# A minibinder for a Giardia intestinalis SAR1 family GTPase

The target is a GTPase of the SAR1 family from Giardia intestinalis.

Target sequence: MHLIKLGIFGAVHSGKSTIAEFYTELTKRDDKGNLPQYVPTVGLRILESEKRLTDESGSQVDVSLQIWDASGDPAYEFAYNRIAEQLDGLIIVVPSTELNIDKYVRRYYDLITPNTKFSSGAGIGFILVFVHYNGKIAGRDVFLEDRTLATIPVIKTSMDAEPSRISTAIDDFVHKCHLAKASADNDLLVLN

Starting binder: MRVRDFFFDEEELKELKKVLKEKRKMAREGGGKNARKLMKLLKKFEKKFDKQLEELAKYFRKR

Backbone model:
Amino acid sequence: MHLIKLGIFGAVHSGKSTIAEFYTELTKRDDKGNLPQYVPTVGLRILESEKRLTDESGSQVDVSLQIWDASGDPAYEFAYNRIAEQLDGLIIVVPSTELNIDKYVRRYYDLITPNTKFSSGAGIGFILVFVHYNGKIAGRDVFLEDRTLATIPVIKTSMDAEPSRISTAIDDFVHKCHLAKASADNDLLVLN
Amino acid sequence: MRVRDFFFDEEELKELKKVLKEKRKMAREGGGKNARKLMKLLKKFEKKFDKQLEELAKYFRKR
């Protein structure tokens, strides 16, 4: 069973921690429905979950998932690049109120990716962007105009209106990371 | 363990923010001898974070 590590990054109040908690089902662990205790000085929170994926042959594969939820506080921005060295994939969450999505994504990309696998041409394929709404999703599909980032998928998300978009997008992304990691480990002809 | 947090305590975070504010001020006004001192302080915070991250890596290897 492979361990898949995804980082989730974004400004304070972007919705990134809510997405991470939702996807890892943390709120279902208390029989009273309580959320985990907030600690205001948290710089990095690692959330663990197990997921079952279906491969191309229809066989099920179990993965161990970690979501590395990096603080949006500017004081912790020095840590993003260090965190990225541990990761298989990155999720950048943009609040829907952001006026310049390209600039926002470029800023986080430059904070996260230098000297990591994610700055290579192949590595950019393991970056995902959410534009996250409070409430109903609106407007046209979004594409990044920056030529170096243009292949990064941008998905509009809303926990309130369409939570299944989040689940589907992250399931597909975890599957992509798993396939890449399984391929790299194929030194002994490990068949899937 | 299903959730694991890394953090500076409240006093450390306040000190880090103060150092970062001074770094921005010195960048605007042209740094000198004090710029090296501030970078040394920033490296202390970075090393503390790096140590916590290494401890985490050891923890996951033992699982």

All structures and outcomes here are computed predictions, untested by experiment.

## The binder's strand and adjoining loop

The first variant changes binder methionine 1 to leucine and phenylalanine 8 to isoleucine. It is predicted to be deleterious relative to the reference, meaning the best design so far, which is initially the starting binder. Met1 only grazes the target, whereas Phe8, in the loop after the strand, rests against target Tyr76 and Phe78. Losing this aromatic contact could be costly, but the variant cannot be placed reliably and the mutations act together.

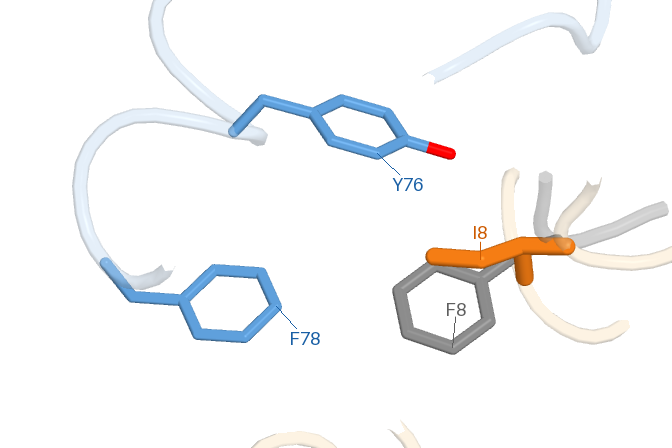
Phenylalanine 8 to isoleucine, with the old side chain gray, the new one orange, and target Tyr76 and Phe78 blue. Throughout, dashed lines are the polar contacts of just the one model drawn; some don't hold up in repeat predictions, and the text doesn't count them.

Changing phenylalanine 6 to leucine is predicted to be neutral, so the reference stands. Either residue lies against target Leu44 and forms backbone hydrogen bonds with target Gly43 and Leu44. A large aliphatic side chain apparently serves this strand position as well as a ring.

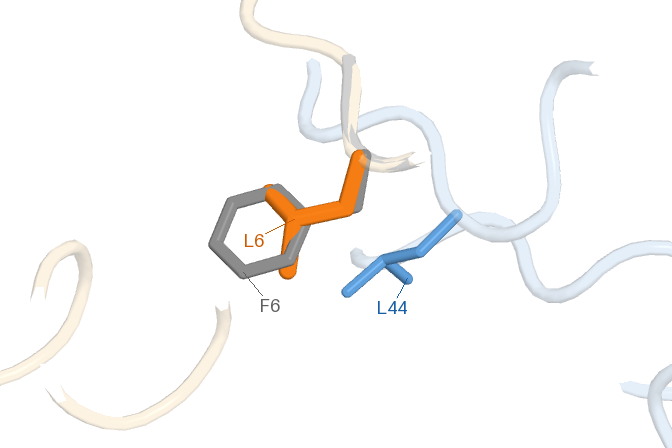
Phenylalanine 6 to leucine, beside target Leu44.

The mutation of phenylalanine 6 to glycine is predicted to be deleterious. Gly6 loses those interactions and merely brushes target Val42, while binder Arg4 loses its backbone bond to target Ile46. Flexible and lacking a side chain, glycine probably loosens the strand pairing.

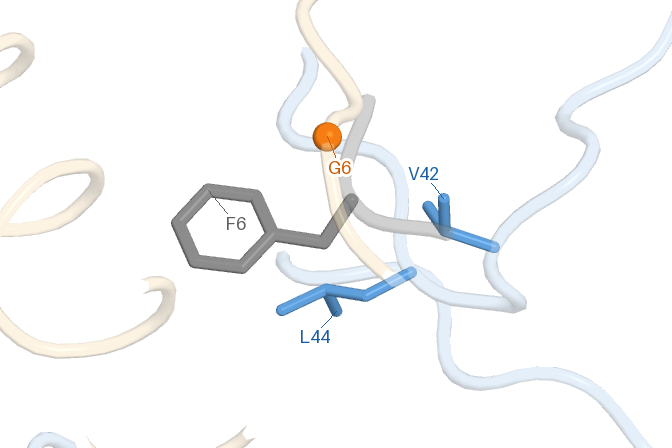
Phenylalanine 6 to glycine, near target Val42 and Leu44.

Together, aspartate 5 to glutamine and phenylalanine 45 to valine are predicted to be strongly deleterious. In the reference, Asp5 forms a salt bridge with target Arg45, and Phe45, in the second helix, just reaches target Phe78. The variant has no dependable modelled position, leaving the cause open.

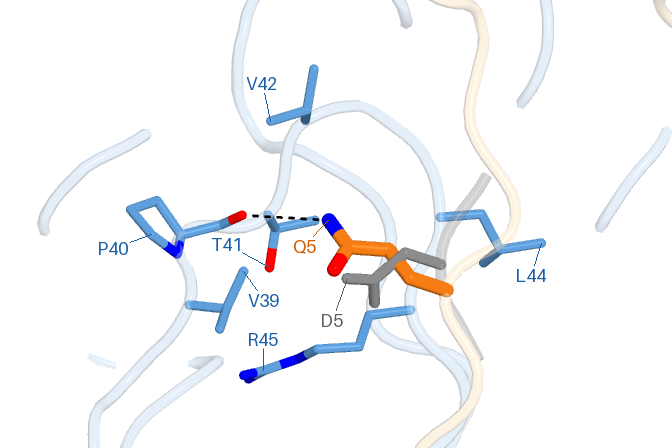
Aspartate 5 to glutamine, near target Val42, Leu44 and Arg45.

Arginine 2 to lysine with leucine 53 to alanine is also predicted to be strongly deleterious. Arg2 pairs with target Glu48 through its backbone, which lysine could do too. Leu53, in the second helix, contacts target Trp68 and Arg82, so shortening it may leave a gap. Without a trustworthy complex or separate mutations, this remains conjecture.

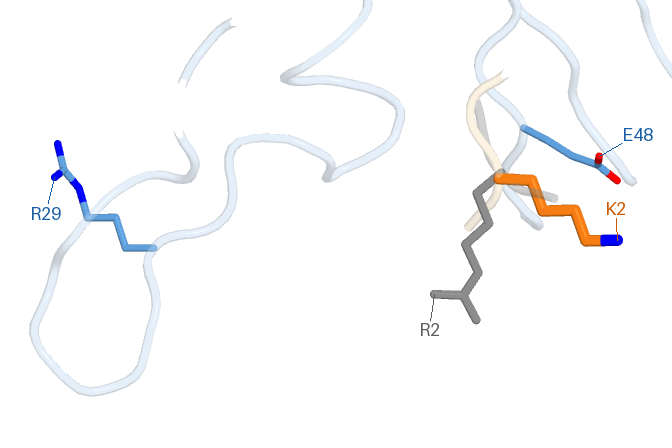
Arginine 2 to lysine, near target Arg29 and Glu48.

On its own, phenylalanine 8 to leucine is predicted to be deleterious. Again the binder cannot be positioned with confidence. Since leucine is also hydrophobic, target Tyr76 and Phe78 seem to favor the flat surface of a ring.

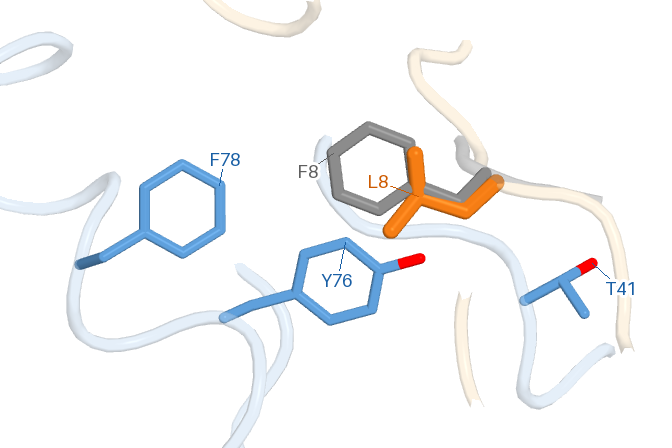
Phenylalanine 8 to leucine, with target Thr41, Tyr76 and Phe78.

## The second helix and the strand

Alanine 57 to leucine is predicted to be beneficial, and this variant becomes the reference. Ala57 makes no consistent contact, whereas Leu57 reaches from the second helix to target Trp68 and Gln86. The added nonpolar surface plausibly outweighs the contact that binder Leu53 loses with target Arg82.

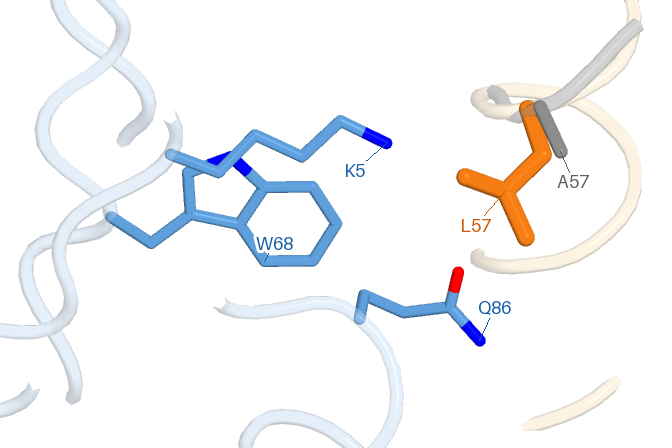
Alanine 57 to leucine, with target Lys5, Trp68 and Gln86.

The combination of phenylalanine 6 to tyrosine and glutamate 46 to lysine is predicted to be deleterious. Tyr6 keeps a backbone bond to target Leu44 but loses the packing there and the bond to target Gly43. Binder Lys46 still touches target Phe78, but charge reversal removes the salt bridge to target Arg82. Either loss could be responsible.

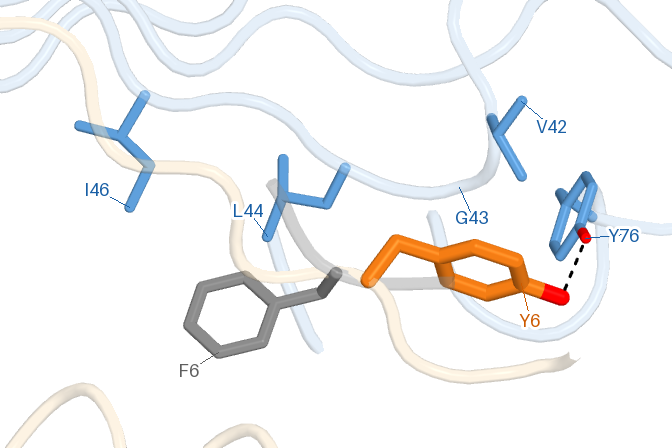
Phenylalanine 6 to tyrosine, near target Gly43, Leu44 and Tyr76.

A variant with phenylalanine 6 to threonine and leucine 57 to glutamate is likewise predicted to be deleterious. Thr6 abandons the strand pairing for contacts with target Val42 and Tyr76, and Glu57 only skims target Trp68 and Gln86. Both sites exchange a large hydrophobic group for a polar one, and both may contribute.

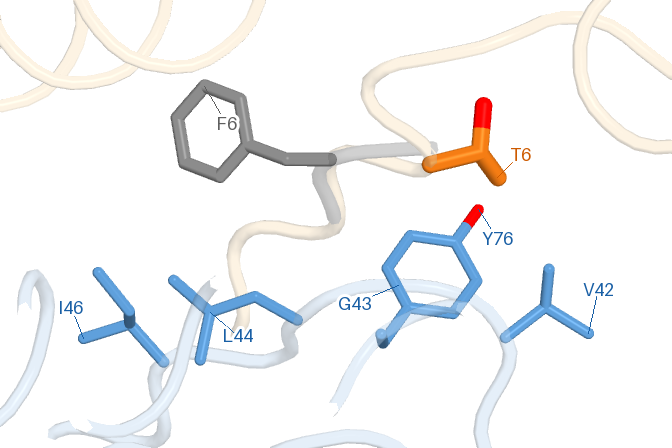
Phenylalanine 6 to threonine, near target Val42, Leu44 and Tyr76.

## The strand's register and the helical contacts

Aspartate 5 to alanine with leucine 20 to glutamine is predicted to be beneficial, and both mutations enter the reference. Ala5 gives up the salt bridge to target Arg45 and bonds to the backbone of target Gly43 and Leu44, suggesting that the strand slips by one residue. In the first helix, Gln20 keeps leucine's contact with target Ala75 and adds a hydrogen bond to its backbone. The credit cannot be divided, but the salt bridge is evidently dispensable here.

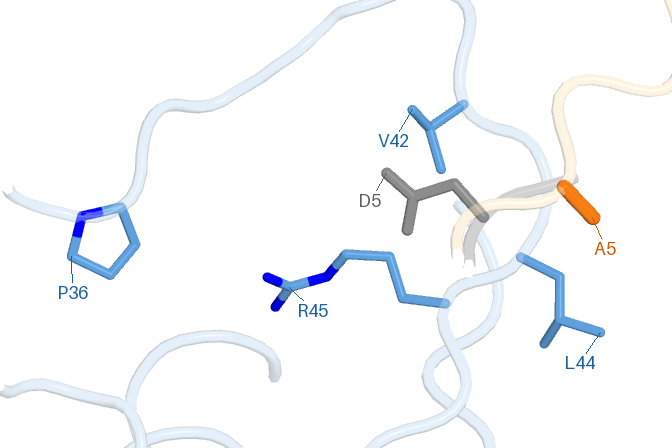
Aspartate 5 to alanine, near target Val42, Leu44 and Arg45.

Phenylalanine 7 to tyrosine, combined with leucine 56 to tyrosine, is predicted to be strongly deleterious. Loop residue 7 moves from target Gly43, Leu44 and Tyr76 to target Val42 as the strand regains its original register. Tyr56, in the second helix, retains the contact with target Ile46 and adds hydrogen bonds to target Glu48 and Gln66. These contacts do not readily explain so large a penalty.

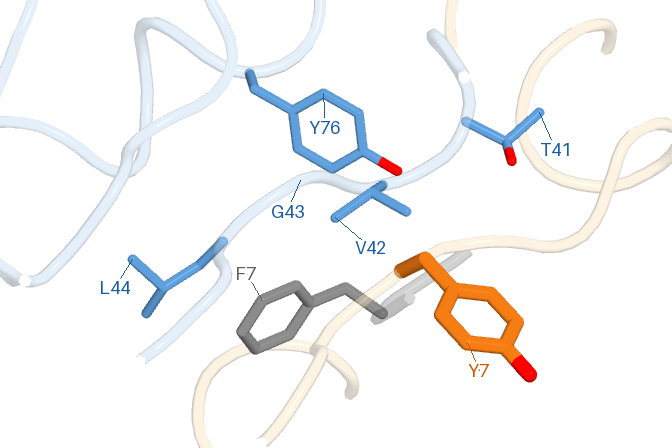
Phenylalanine 7 to tyrosine, near target Val42, Leu44 and Tyr76.

The pairing of arginine 4 to lysine with glutamate 46 to phenylalanine is predicted to be deleterious. The binder shifts: Arg4 lay close to the like-charged target Arg45, while Lys4 bonds to the backbone of target Ile46. Binder Phe46 preserves the packing against target Phe78 and Arg82 but cannot form the salt bridge, a plausible though unisolated cause.

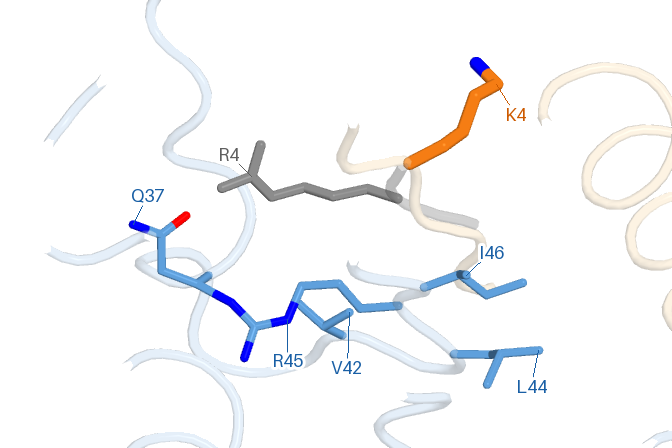
Arginine 4 to lysine, near target Val42, Arg45 and Ile46.

## The amino terminus, loop and aromatic patch

Methionine 1 to valine is predicted to be neutral and is not retained. Val1 makes only glancing contacts, and the backbone bond to target Glu48 passes from Met1 to binder Arg2, which also forms a salt bridge there. The two strand registers thus appear comparably acceptable.

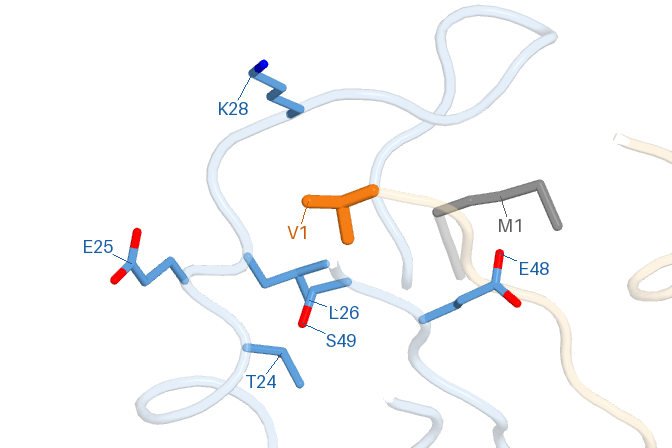
Methionine 1 to valine, near target Thr24, Leu26 and Glu48.

Introducing phenylalanine 8 to tyrosine with glutamate 46 to arginine is predicted to be deleterious. Tyr8 preserves the ring contacts with target Tyr76 and Phe78. Binder Arg46, however, loses its hold on target Arg82, as does binder Phe49. Every replacement of Glu46 so far removes the salt bridge and fares worse, although always alongside another mutation.

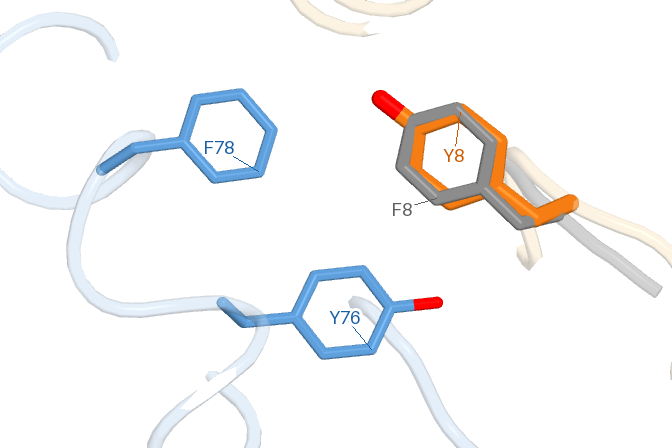
Phenylalanine 8 to tyrosine, beside target Tyr76 and Phe78.

For aspartate 50 to tryptophan, the predicted effect is neutral, leaving the reference unchanged. The binder shifts, and this second-helix residue trades a salt bridge with target Arg82 for packing against target Phe78, Ala79 and Arg82. The broader contact may offset the lost charge pair.

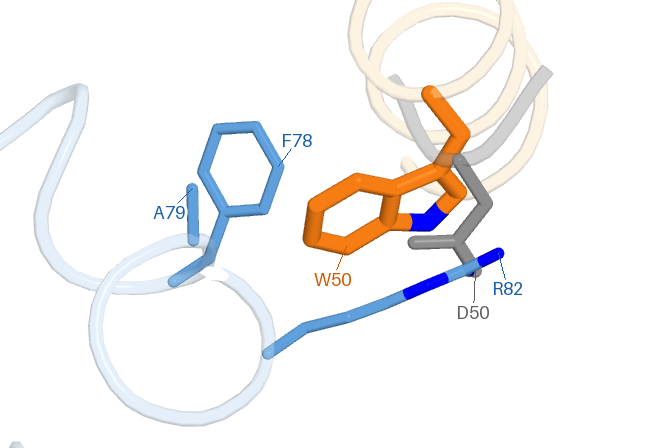
Aspartate 50 to tryptophan, with target Phe78, Ala79 and Arg82.

Arginine 4 to lysine together with phenylalanine 7 to glutamate is predicted to be beneficial, giving a new reference. Lys4 bonds to the backbone of target Ile46, Glu7 rests on target Val42 in place of phenylalanine's wider contacts, and binder Arg2 is no longer close to the like-charged target Arg45. The original register may suit a polar residue 7, but similar rearrangements occur in less successful variants, so contacts alone do not explain the gain.

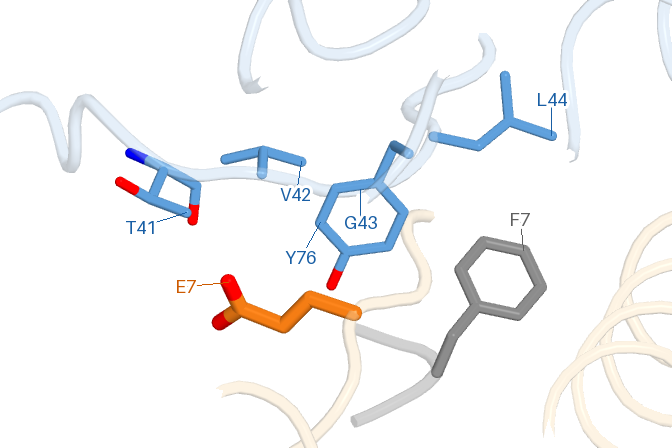
Phenylalanine 7 to glutamate, near target Val42, Leu44 and Tyr76.

Methionine 1 to valine with phenylalanine 8 to tyrosine is predicted to be neutral, and neither is kept. Val1 loosens methionine's contacts with target Thr24 and Leu26, while Tyr8 reproduces phenylalanine's interactions with target Tyr76 and Phe78. This tolerance suggests that Arg46 caused the earlier penalty seen with Tyr8.

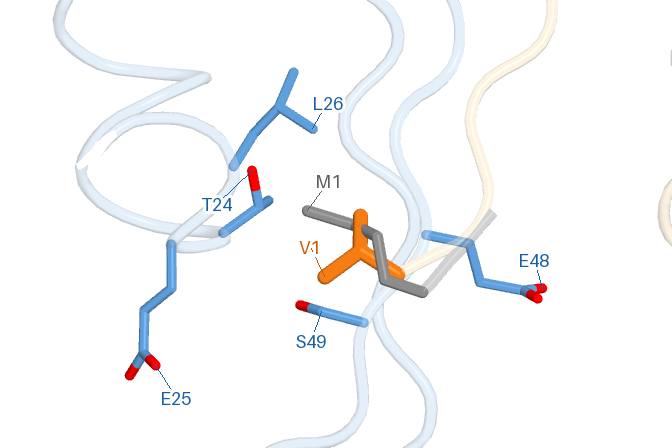
Methionine 1 to valine, with target Thr24, Leu26, Glu48 and Ser49.

## The complete interface

The best design carries Lys4, Ala5, Glu7, Gln20 and Leu57. It is predicted to be far better than the starting binder, with a confidently modelled interface.

Final binder: MRVKAFEFDEEELKELKKVQKEKRKMAREGGGKNARKLMKLLKKFEKKFDKQLEELLKYFRKR

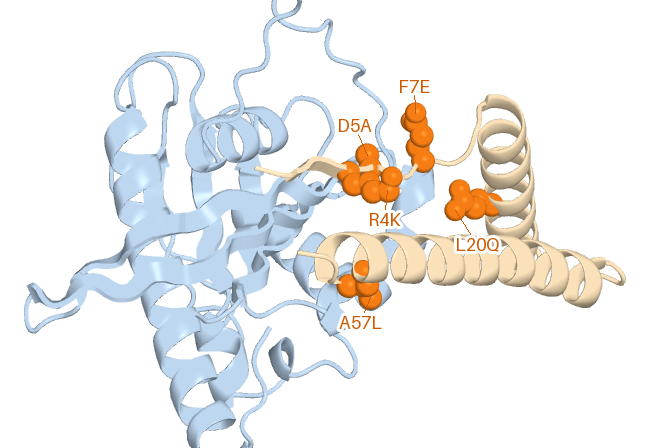
The final complex, with the target pale blue, the binder pale orange and the changed side chains as orange spheres.

The predictions favor a strand whose residues 2, 4 and 6 pair with the target backbone from Gly43 to Glu48. Position 6 suits phenylalanine or leucine; glycine is disfavored, and polar replacements are suspect. Position 1 is tolerant, and position 5 need not be acidic. Position 8 favors an aromatic ring against target Tyr76 and Phe78 over a branched aliphatic group.

On the binder's helices, the models favor leucine at 57 against target Trp68, with Phe49, Leu53, Leu56 and Phe60 extending the hydrophobic face. Glutamate at 46 appears worth keeping opposite target Arg82, whereas position 50 accepts aspartate or tryptophan. Gln20, which bonds to target Ala75, is supported only in combination. Paired mutations also caution against a positive charge at 46, alanine at 53, tyrosine at 56 and glutamate at 57.